# Designing a minibinder against initiation factor 2B

The target is initiation factor 2B from Marinobacter.

Target sequence: MGTPEPDFPARKIVETVRTDNQSGAAQLATRALTLLRQWLAAGEVSPDTLKKLLNDLAGARPSMVPLANAMERVRQSLIGSQDGASAAEQALPVVDSVLEQIASANHRVAEIATTRIPERARIFTHSRSSQVLAVFRLLVKQGRNFSVICTQGSPGNEGFTLARELDELGVPVTVITDAQMGLFVPKADLVLCGCDTWLADGHFLNKAGSYPLALLARAEAKPFWVLADSFKDSTASHNEVTLEEMATNQLGAPAGQHITVRNLFFEPVPVQLISGRISEQGVFSFPAEPGQ

Starting binder sequence: QEYRLEVIRADGRRLTVETDDPEVIAAVTAAASSSDGTDARLRVSSDDDDFDALAERASSSSRSSHSRSFSSRSSSSRRLARSFLALFRS

Modelled complex:
Amino acid sequence: MGTPEPDFPARKIVETVRTDNQSGAAQLATRALTLLRQWLAAGEVSPDTLKKLLNDLAGARPSMVPLANAMERVRQSLIGSQDGASAAEQALPVVDSVLEQIASANHRVAEIATTRIPERARIFTHSRSSQVLAVFRLLVKQGRNFSVICTQGSPGNEGFTLARELDELGVPVTVITDAQMGLFVPKADLVLCGCDTWLADGHFLNKAGSYPLALLARAEAKPFWVLADSFKDSTASHNEVTLEEMATNQLGAPAGQHITVRNLFFEPVPVQLISGRISEQGVFSFPAEPGQ
Amino acid sequence: QEYRLEVIRADGRRLTVETDDPEVIAAVTAAASSSDGTDARLRVSSDDDDFDALAERASSSSRSSHSRSFSSRSSSSRRLARSFLALFRS
């Protein structure tokens, strides 16, 4: 059940988004916009109902920043709209525009990133990012030679999924445990990772392990680029976020009266530890340490 | 047309933006000119190789000659520029 009926109430759209446990953040933003578009196309809506729906959708999944950003872009583009015209007629082109911005951002990040990757690069990556994978697919399409070192991404092991995808593309890939970063980062030419959330206070959130990776890459003088489209931007500081805890049974840890198991999926990384950010809006390079 | 914008503090630290997006250019220029009225310089270069004089004027709070009407409608670009320049805050 994914498609609302033509006279689907606004509350049902919000409930659908709030309870969706199958979509990643970008997929959920696209789904919310698609449902909004269908609702707008199905009938006349008041400006007040649309305003409330946009606000409710923006807050429906606080941990999924791209959803809130997508709704805010719709809201901002409707400021100053004429009240005499149908709200649906004014909103539909805006919703379509934001859908296109989401669909094109991943490709544009990949286009920019491939221009900064040397021929025969050995690329180190941690976790599985759809934006990093888009870079690898584009490099293959361009006929470029490169290889990948990827971590398993314990305990979820999404690096195994990435490795299978790279193998299907014909890309040489070496899979390591996360703890082997110290042995293999020195063998790479650069580190390339995605981003869950780009925070307002000079941190970004990514898969646990990304902070030690950033320290290691800096110690080994390896460039570290983060791919993060503008939908990843948050107004929060790293002290304001609640880090998602995943099911602790994923670790397979022993049980016991005095045993506590923790499985935090994300961690903050200070941006001064990385080389910069690649987004569809450009390449943003951060301050080097004194003397570098 | 791609530009390289460098925001350079008196202590030599720099942030660099490479972009062809006029809204990003305007947002970074505005943010670099207005924040705290501080000692940062803005250096702008492009593929045209006609650059250093423009950057020297922009760093003190001038925002006139190389900003286009890069529209208040792009809150995304302003947010990006503020987050990027926040790296100069201790």

Every structure and binding outcome described here is a computational prediction, not a measurement.

## The binder's second strand and third helix

The first variant carries L15K, in the binder's second strand, and predicted affinity falls. Leu15 rests against the target's Phe286 and Pro287, whereas lysine reaches only Phe286. A charged, flexible side chain probably makes a poor partner for these nonpolar rings. The starting design remains the parent sequence.

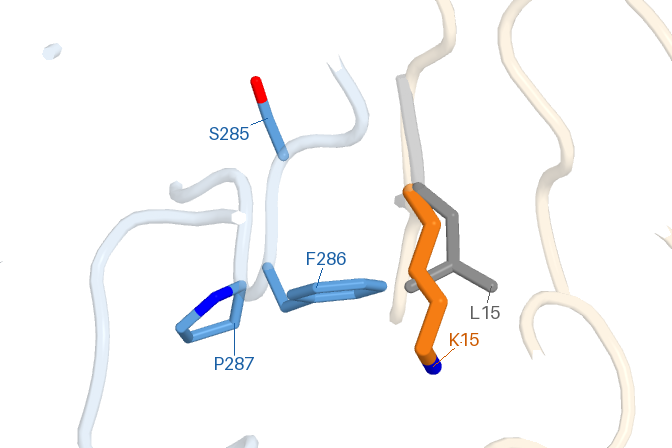
L15K beside the target's Ser285, Phe286 and Pro287, with the old side chain in gray, the new one in orange and target residues in blue. Each close-up shows one of several predicted models, with close polar atoms joined by dashes; the text goes by what most predictions agree on, which may be fewer bonds.

With L80T, in the third helix, the modelled interaction is about as strong as before. Threonine keeps the leucine's contacts with the target's Gln281 and Phe284 and adds hydrogen bonds to Asp233 and Gln281. Those bonds may merely make up for a smaller hydrophobic surface. The parent keeps Leu80.

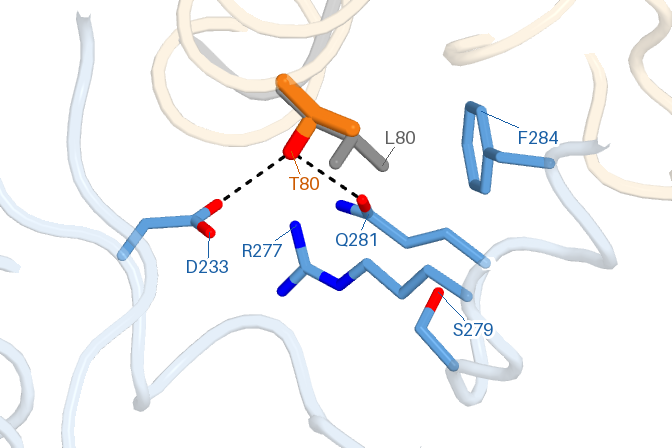
L80T among the target's Asp233, Arg277, Ser279, Gln281 and Phe284.

Back on the second strand, E18Y makes the design less likely to bind, by the model. Glu18 forms a salt bridge with the target's Arg116 and a backbone hydrogen bond with Val283. Tyrosine preserves the backbone bond and leans on Val283, but it has no charge to offer the arginine. The lost salt bridge is the likeliest cause, though some contacts elsewhere also go. Glutamate stays.

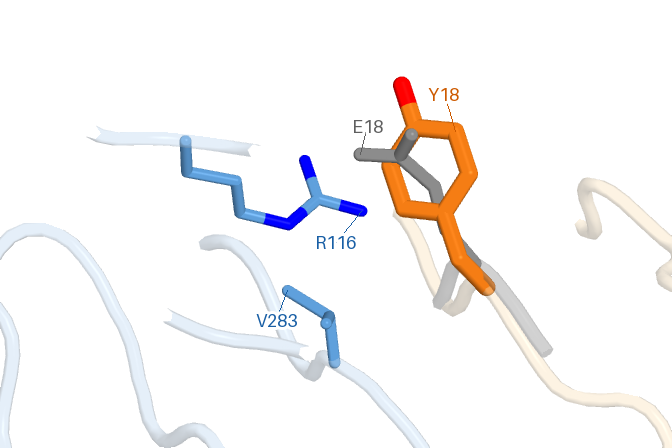
E18Y with the target's Arg116 and Val283.

F84Y, in the third helix, leaves predicted affinity essentially unchanged. Phe84 lies against the target's Phe284 and Phe286. Tyrosine does the same, while also touching Trp198 and hydrogen bonding to Arg277. Losses elsewhere, such as the contact between binder Leu80 and target Gln281, may offset these gains. The edit is not kept.

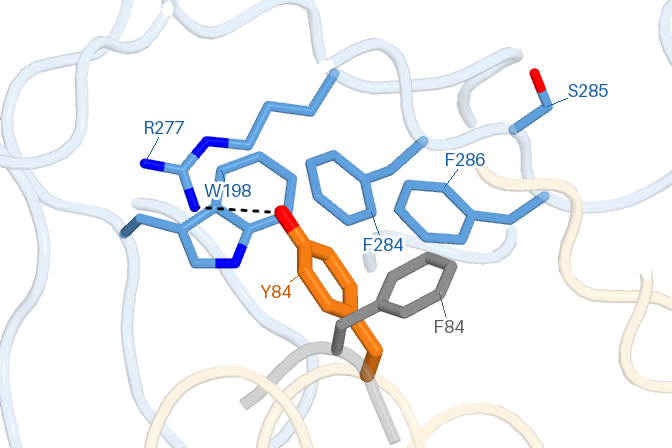
F84Y among the target's Trp198, Arg277, Phe284, Ser285 and Phe286.

## Around the target's Phe284, Phe286 and Pro287

The modelled interaction gets weaker with V24Q, in the binder's first helix. Val24 touches the target's Gln281, and the longer glutamine reaches Phe284 as well. The extra reach puts a polar side chain against an aromatic ring, where it may give up water without finding a hydrogen bond in return. The parent sequence retains valine.

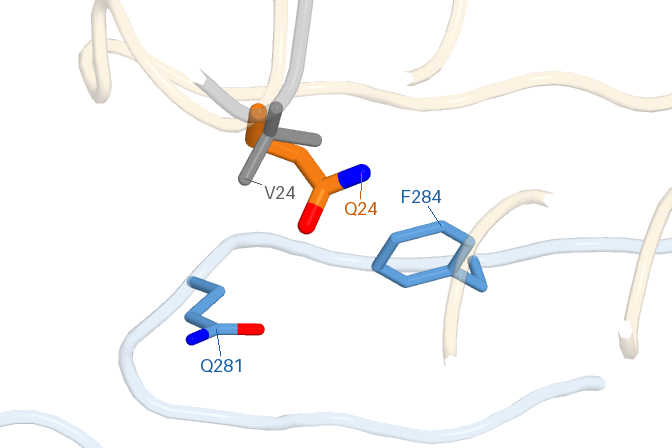
V24Q next to the target's Gln281 and Phe284.

The next variant combines L15Y in the second strand with L87W in the third helix, and by the model it is about as likely to bind as the parent. Tyr15 preserves the contacts with the target's Phe286 and Pro287. Trp87 stays on Phe286 but trades Val271 for Phe284, while binder Leu80 comes away from Gln281 and Phe284. The larger rings seem to redistribute the packing without improving it, and neither edit is carried forward.

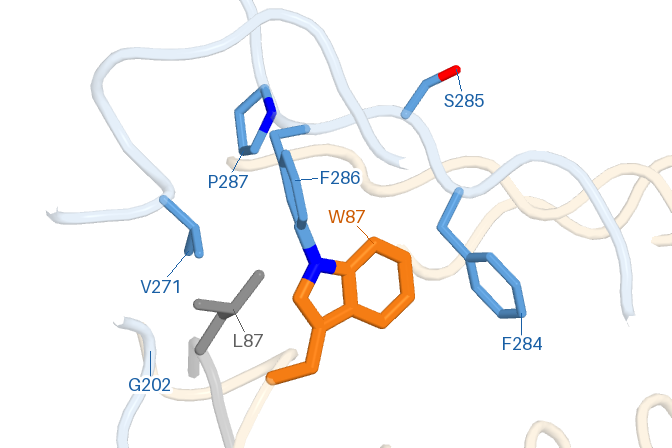
L87W among the target's Gly202, Val271, Phe284, Ser285, Phe286 and Pro287.

Predicted affinity also holds steady with L15F alone. Phenylalanine keeps the leucine's contact with the target's Pro287 but not with Phe286, which binder Phe84 loses too. Set beside the lysine variant, this suggests that nonpolar character matters more at position 15 than which ring it touches. Leucine remains.

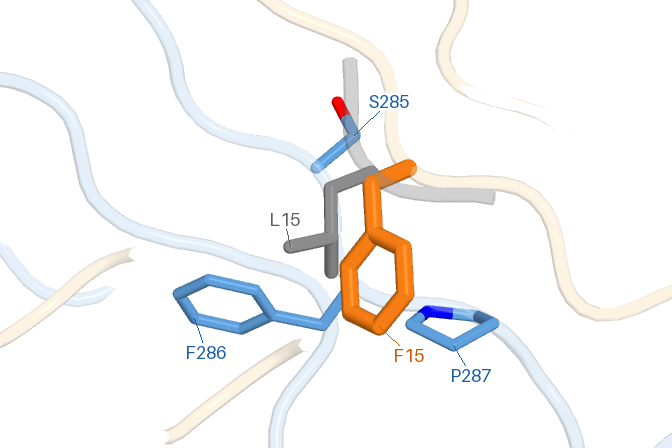
L15F beside the target's Ser285, Phe286 and Pro287.

When T16I in the second strand is paired with L87A in the third helix, predicted affinity rises. Ile16 keeps the threonine's backbone hydrogen bond to the target's Ser285 and adds side-chain packing against Pro287. Ala87 gives up the leucine's hold on Val271 and Phe286 and only grazes Asp201.

The binder also settles into a different position, bringing its Arg14 onto the target's Pro287, moving its Leu15 off that proline and onto Phe284, and giving its Arg73 a backbone hydrogen bond to Gln281. Isoleucine may suit the proline better, and alanine may leave room for the move, but neither edit is tested alone. Both enter the parent sequence.

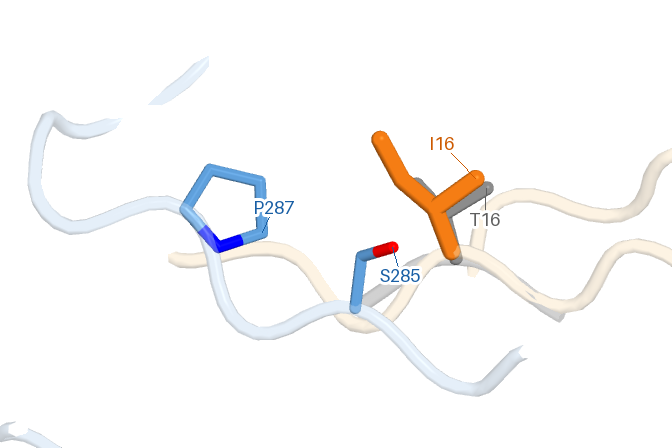
T16I with the target's Ser285 and Pro287.

R14V, in the second strand of this new parent, makes no real difference to the modelled interaction. Arg14 lies against the target's Pro287, while the shorter valine only brushes Ser285, Phe286 and Pro287. The arginine's contact therefore seems to contribute little. The parent is unchanged.

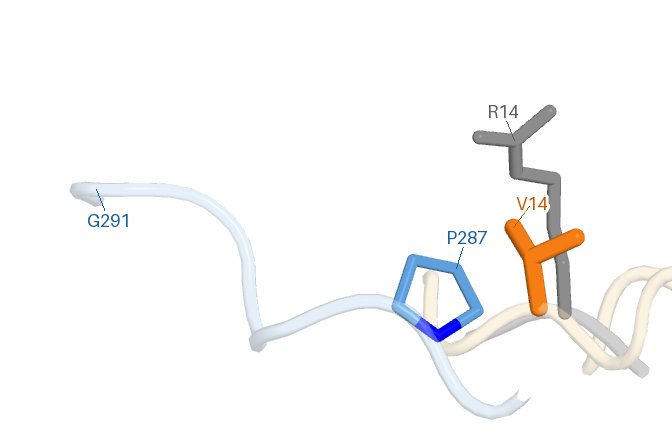
R14V near the target's Pro287 and Gly291.

## Along the target's Gln281 to Phe284

With R73K, in the binder's second helix, the design is no more or less likely to bind, by the model. The backbone hydrogen bond to the target's Gln281 survives, and lysine adds a contact with Gln101. Keeping both the charge and that bond plausibly explains why so little changes. Arginine stays.

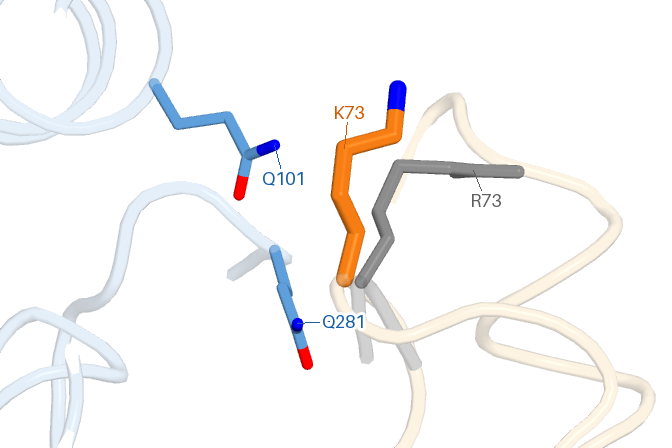
R73K with the target's Gln101 and Gln281.

V17L, in the second strand, strengthens the modelled interaction. Valine and leucine both sit against the target's Phe284, so the partner is the same, but the binder shifts again. Its Phe84 gains contact with Phe284, its Ser83 hydrogen bonds to the backbone of Leu199, and its Ala86 meets Asp201. In exchange, binder Leu15 leaves Phe284 and binder Arg73 loses its bond to Gln281. The longer side chain may seat the third helix better against the target. This variant becomes the parent sequence.

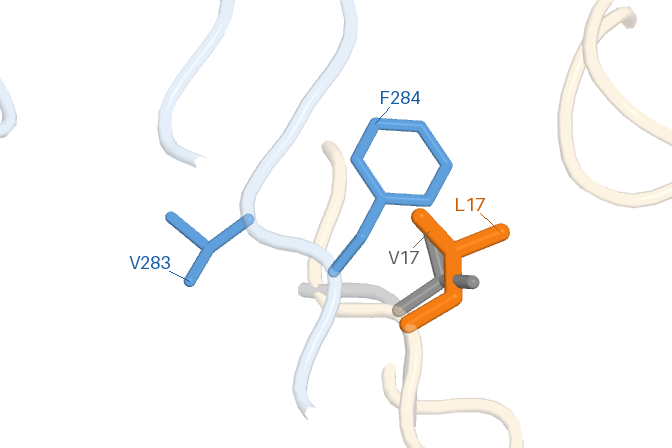
V17L beside the target's Val283 and Phe284.

Further along the strand, T19S leaves predicted affinity about where it was. Both side chains carry a hydroxyl, and both residues hydrogen bond to the backbone of the target's Gln281, so threonine's methyl group appears dispensable. The edit is not adopted.

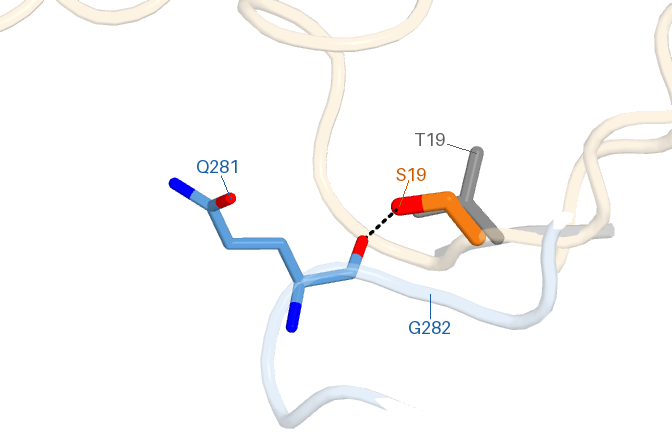
T19S with the target's Gln281 and Gly282.

The next variant joins E18W in the second strand to F84M in the third helix, and predicted affinity falls sharply. Trp18 keeps the backbone bond to the target's Val283 but forfeits the salt bridge to Arg116. Met84 still touches Phe284 and Phe286 and extends to Trp198 and Arg277, while binder Ser90 loses its hold on Gly202. The broken salt bridge echoes E18Y, but removing the aromatic ring at position 84 could also be costly, and this variant cannot separate the two. Both edits are dropped.

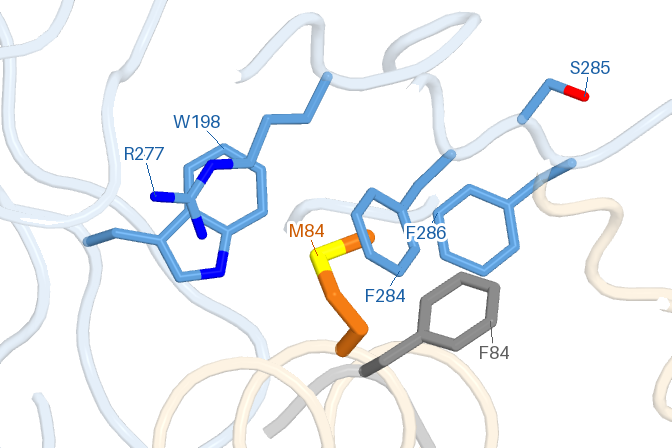
F84M among the target's Trp198, Arg277, Phe284, Ser285 and Phe286.

## The binder's helices against the target

A86Y, near the end of the third helix, weakens the modelled interaction. Ala86 fits against Asp201 in a target loop, whereas tyrosine makes only glancing contact with Ala200. Binder Ser90 also loses its hydrogen bonds to Gln272 and the backbone of Gly202. The ring is probably too bulky to let the end of the binder lie close to this loop, and the parent keeps alanine.

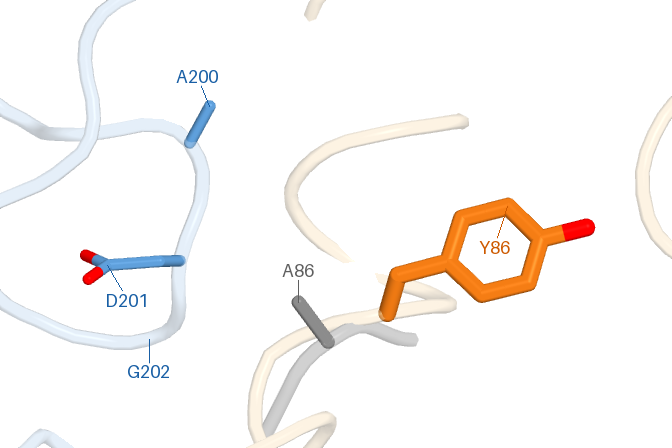
A86Y by the target's Ala200, Asp201 and Gly202.

With V24L, in the first helix, the design is more likely to bind, by the model. In the current parent, Val24 touches the target's Gln281 and Phe284. Leucine touches only Phe284, and a salt bridge between binder Asp20 and target Arg108 disappears, so the contacts alone do not explain the gain. Since glutamine here lowered predicted affinity in the starting design, a reasonable inference is that extra length helps when it brings nonpolar surface to the ring. The edit is kept.

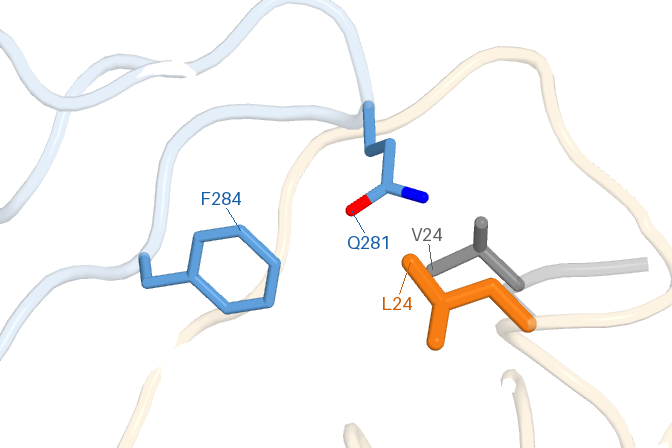
V24L next to the target's Gln281 and Phe284.

## The interface as a whole

The best design carries T16I, V17L, V24L and L87A. It is predicted to bind far more strongly than the starting design, and its modelled interface is a confident one.

Final binder sequence: QEYRLEVIRADGRRLILETDDPELIAAVTAAASSSDGTDARLRVSSDDDDFDALAERASSSSRSSHSRSFSSRSSSSRRLARSFLAAFRS

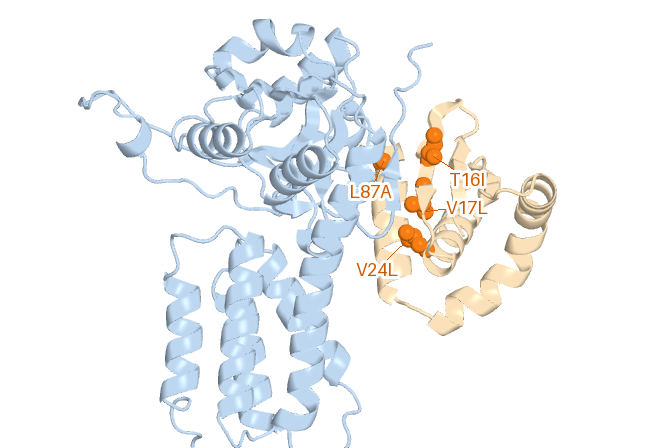
The whole final complex, with the target in pale blue, the binder in pale orange and the side chains that differ from the start as orange spheres.

The predictions favor a binder that pairs a strand with the target's Val283 and Ser285, through the backbone of binder positions 18 and 16, and covers the neighbouring rings with nonpolar side chains. Binder Leu17, Leu24, Leu80 and Phe84 gather around the target's Phe284, with leucine preferred over valine at 17 and 24. Binder Leu15, Phe84 and Ala87 meet Phe286, and Ile16 lies on Pro287, although Ile16 and Ala87 are supported only as a pair.

Around that core, the model favors glutamate at binder position 18, facing the target's Arg116, and a small residue at 86, against Asp201. Binder Thr19, Ser83 and Ser90 supply hydrogen bonds to the target backbone at Gln281, Leu199 and Gly202, respectively. The model tolerates the single edits tried at 14, 19, 73 and 80, as well as phenylalanine at 15 and tyrosine at 84, without rewarding them. It argues against lysine at 15, glutamine at 24, a bulky ring at 86, and an aromatic residue in place of the glutamate at 18.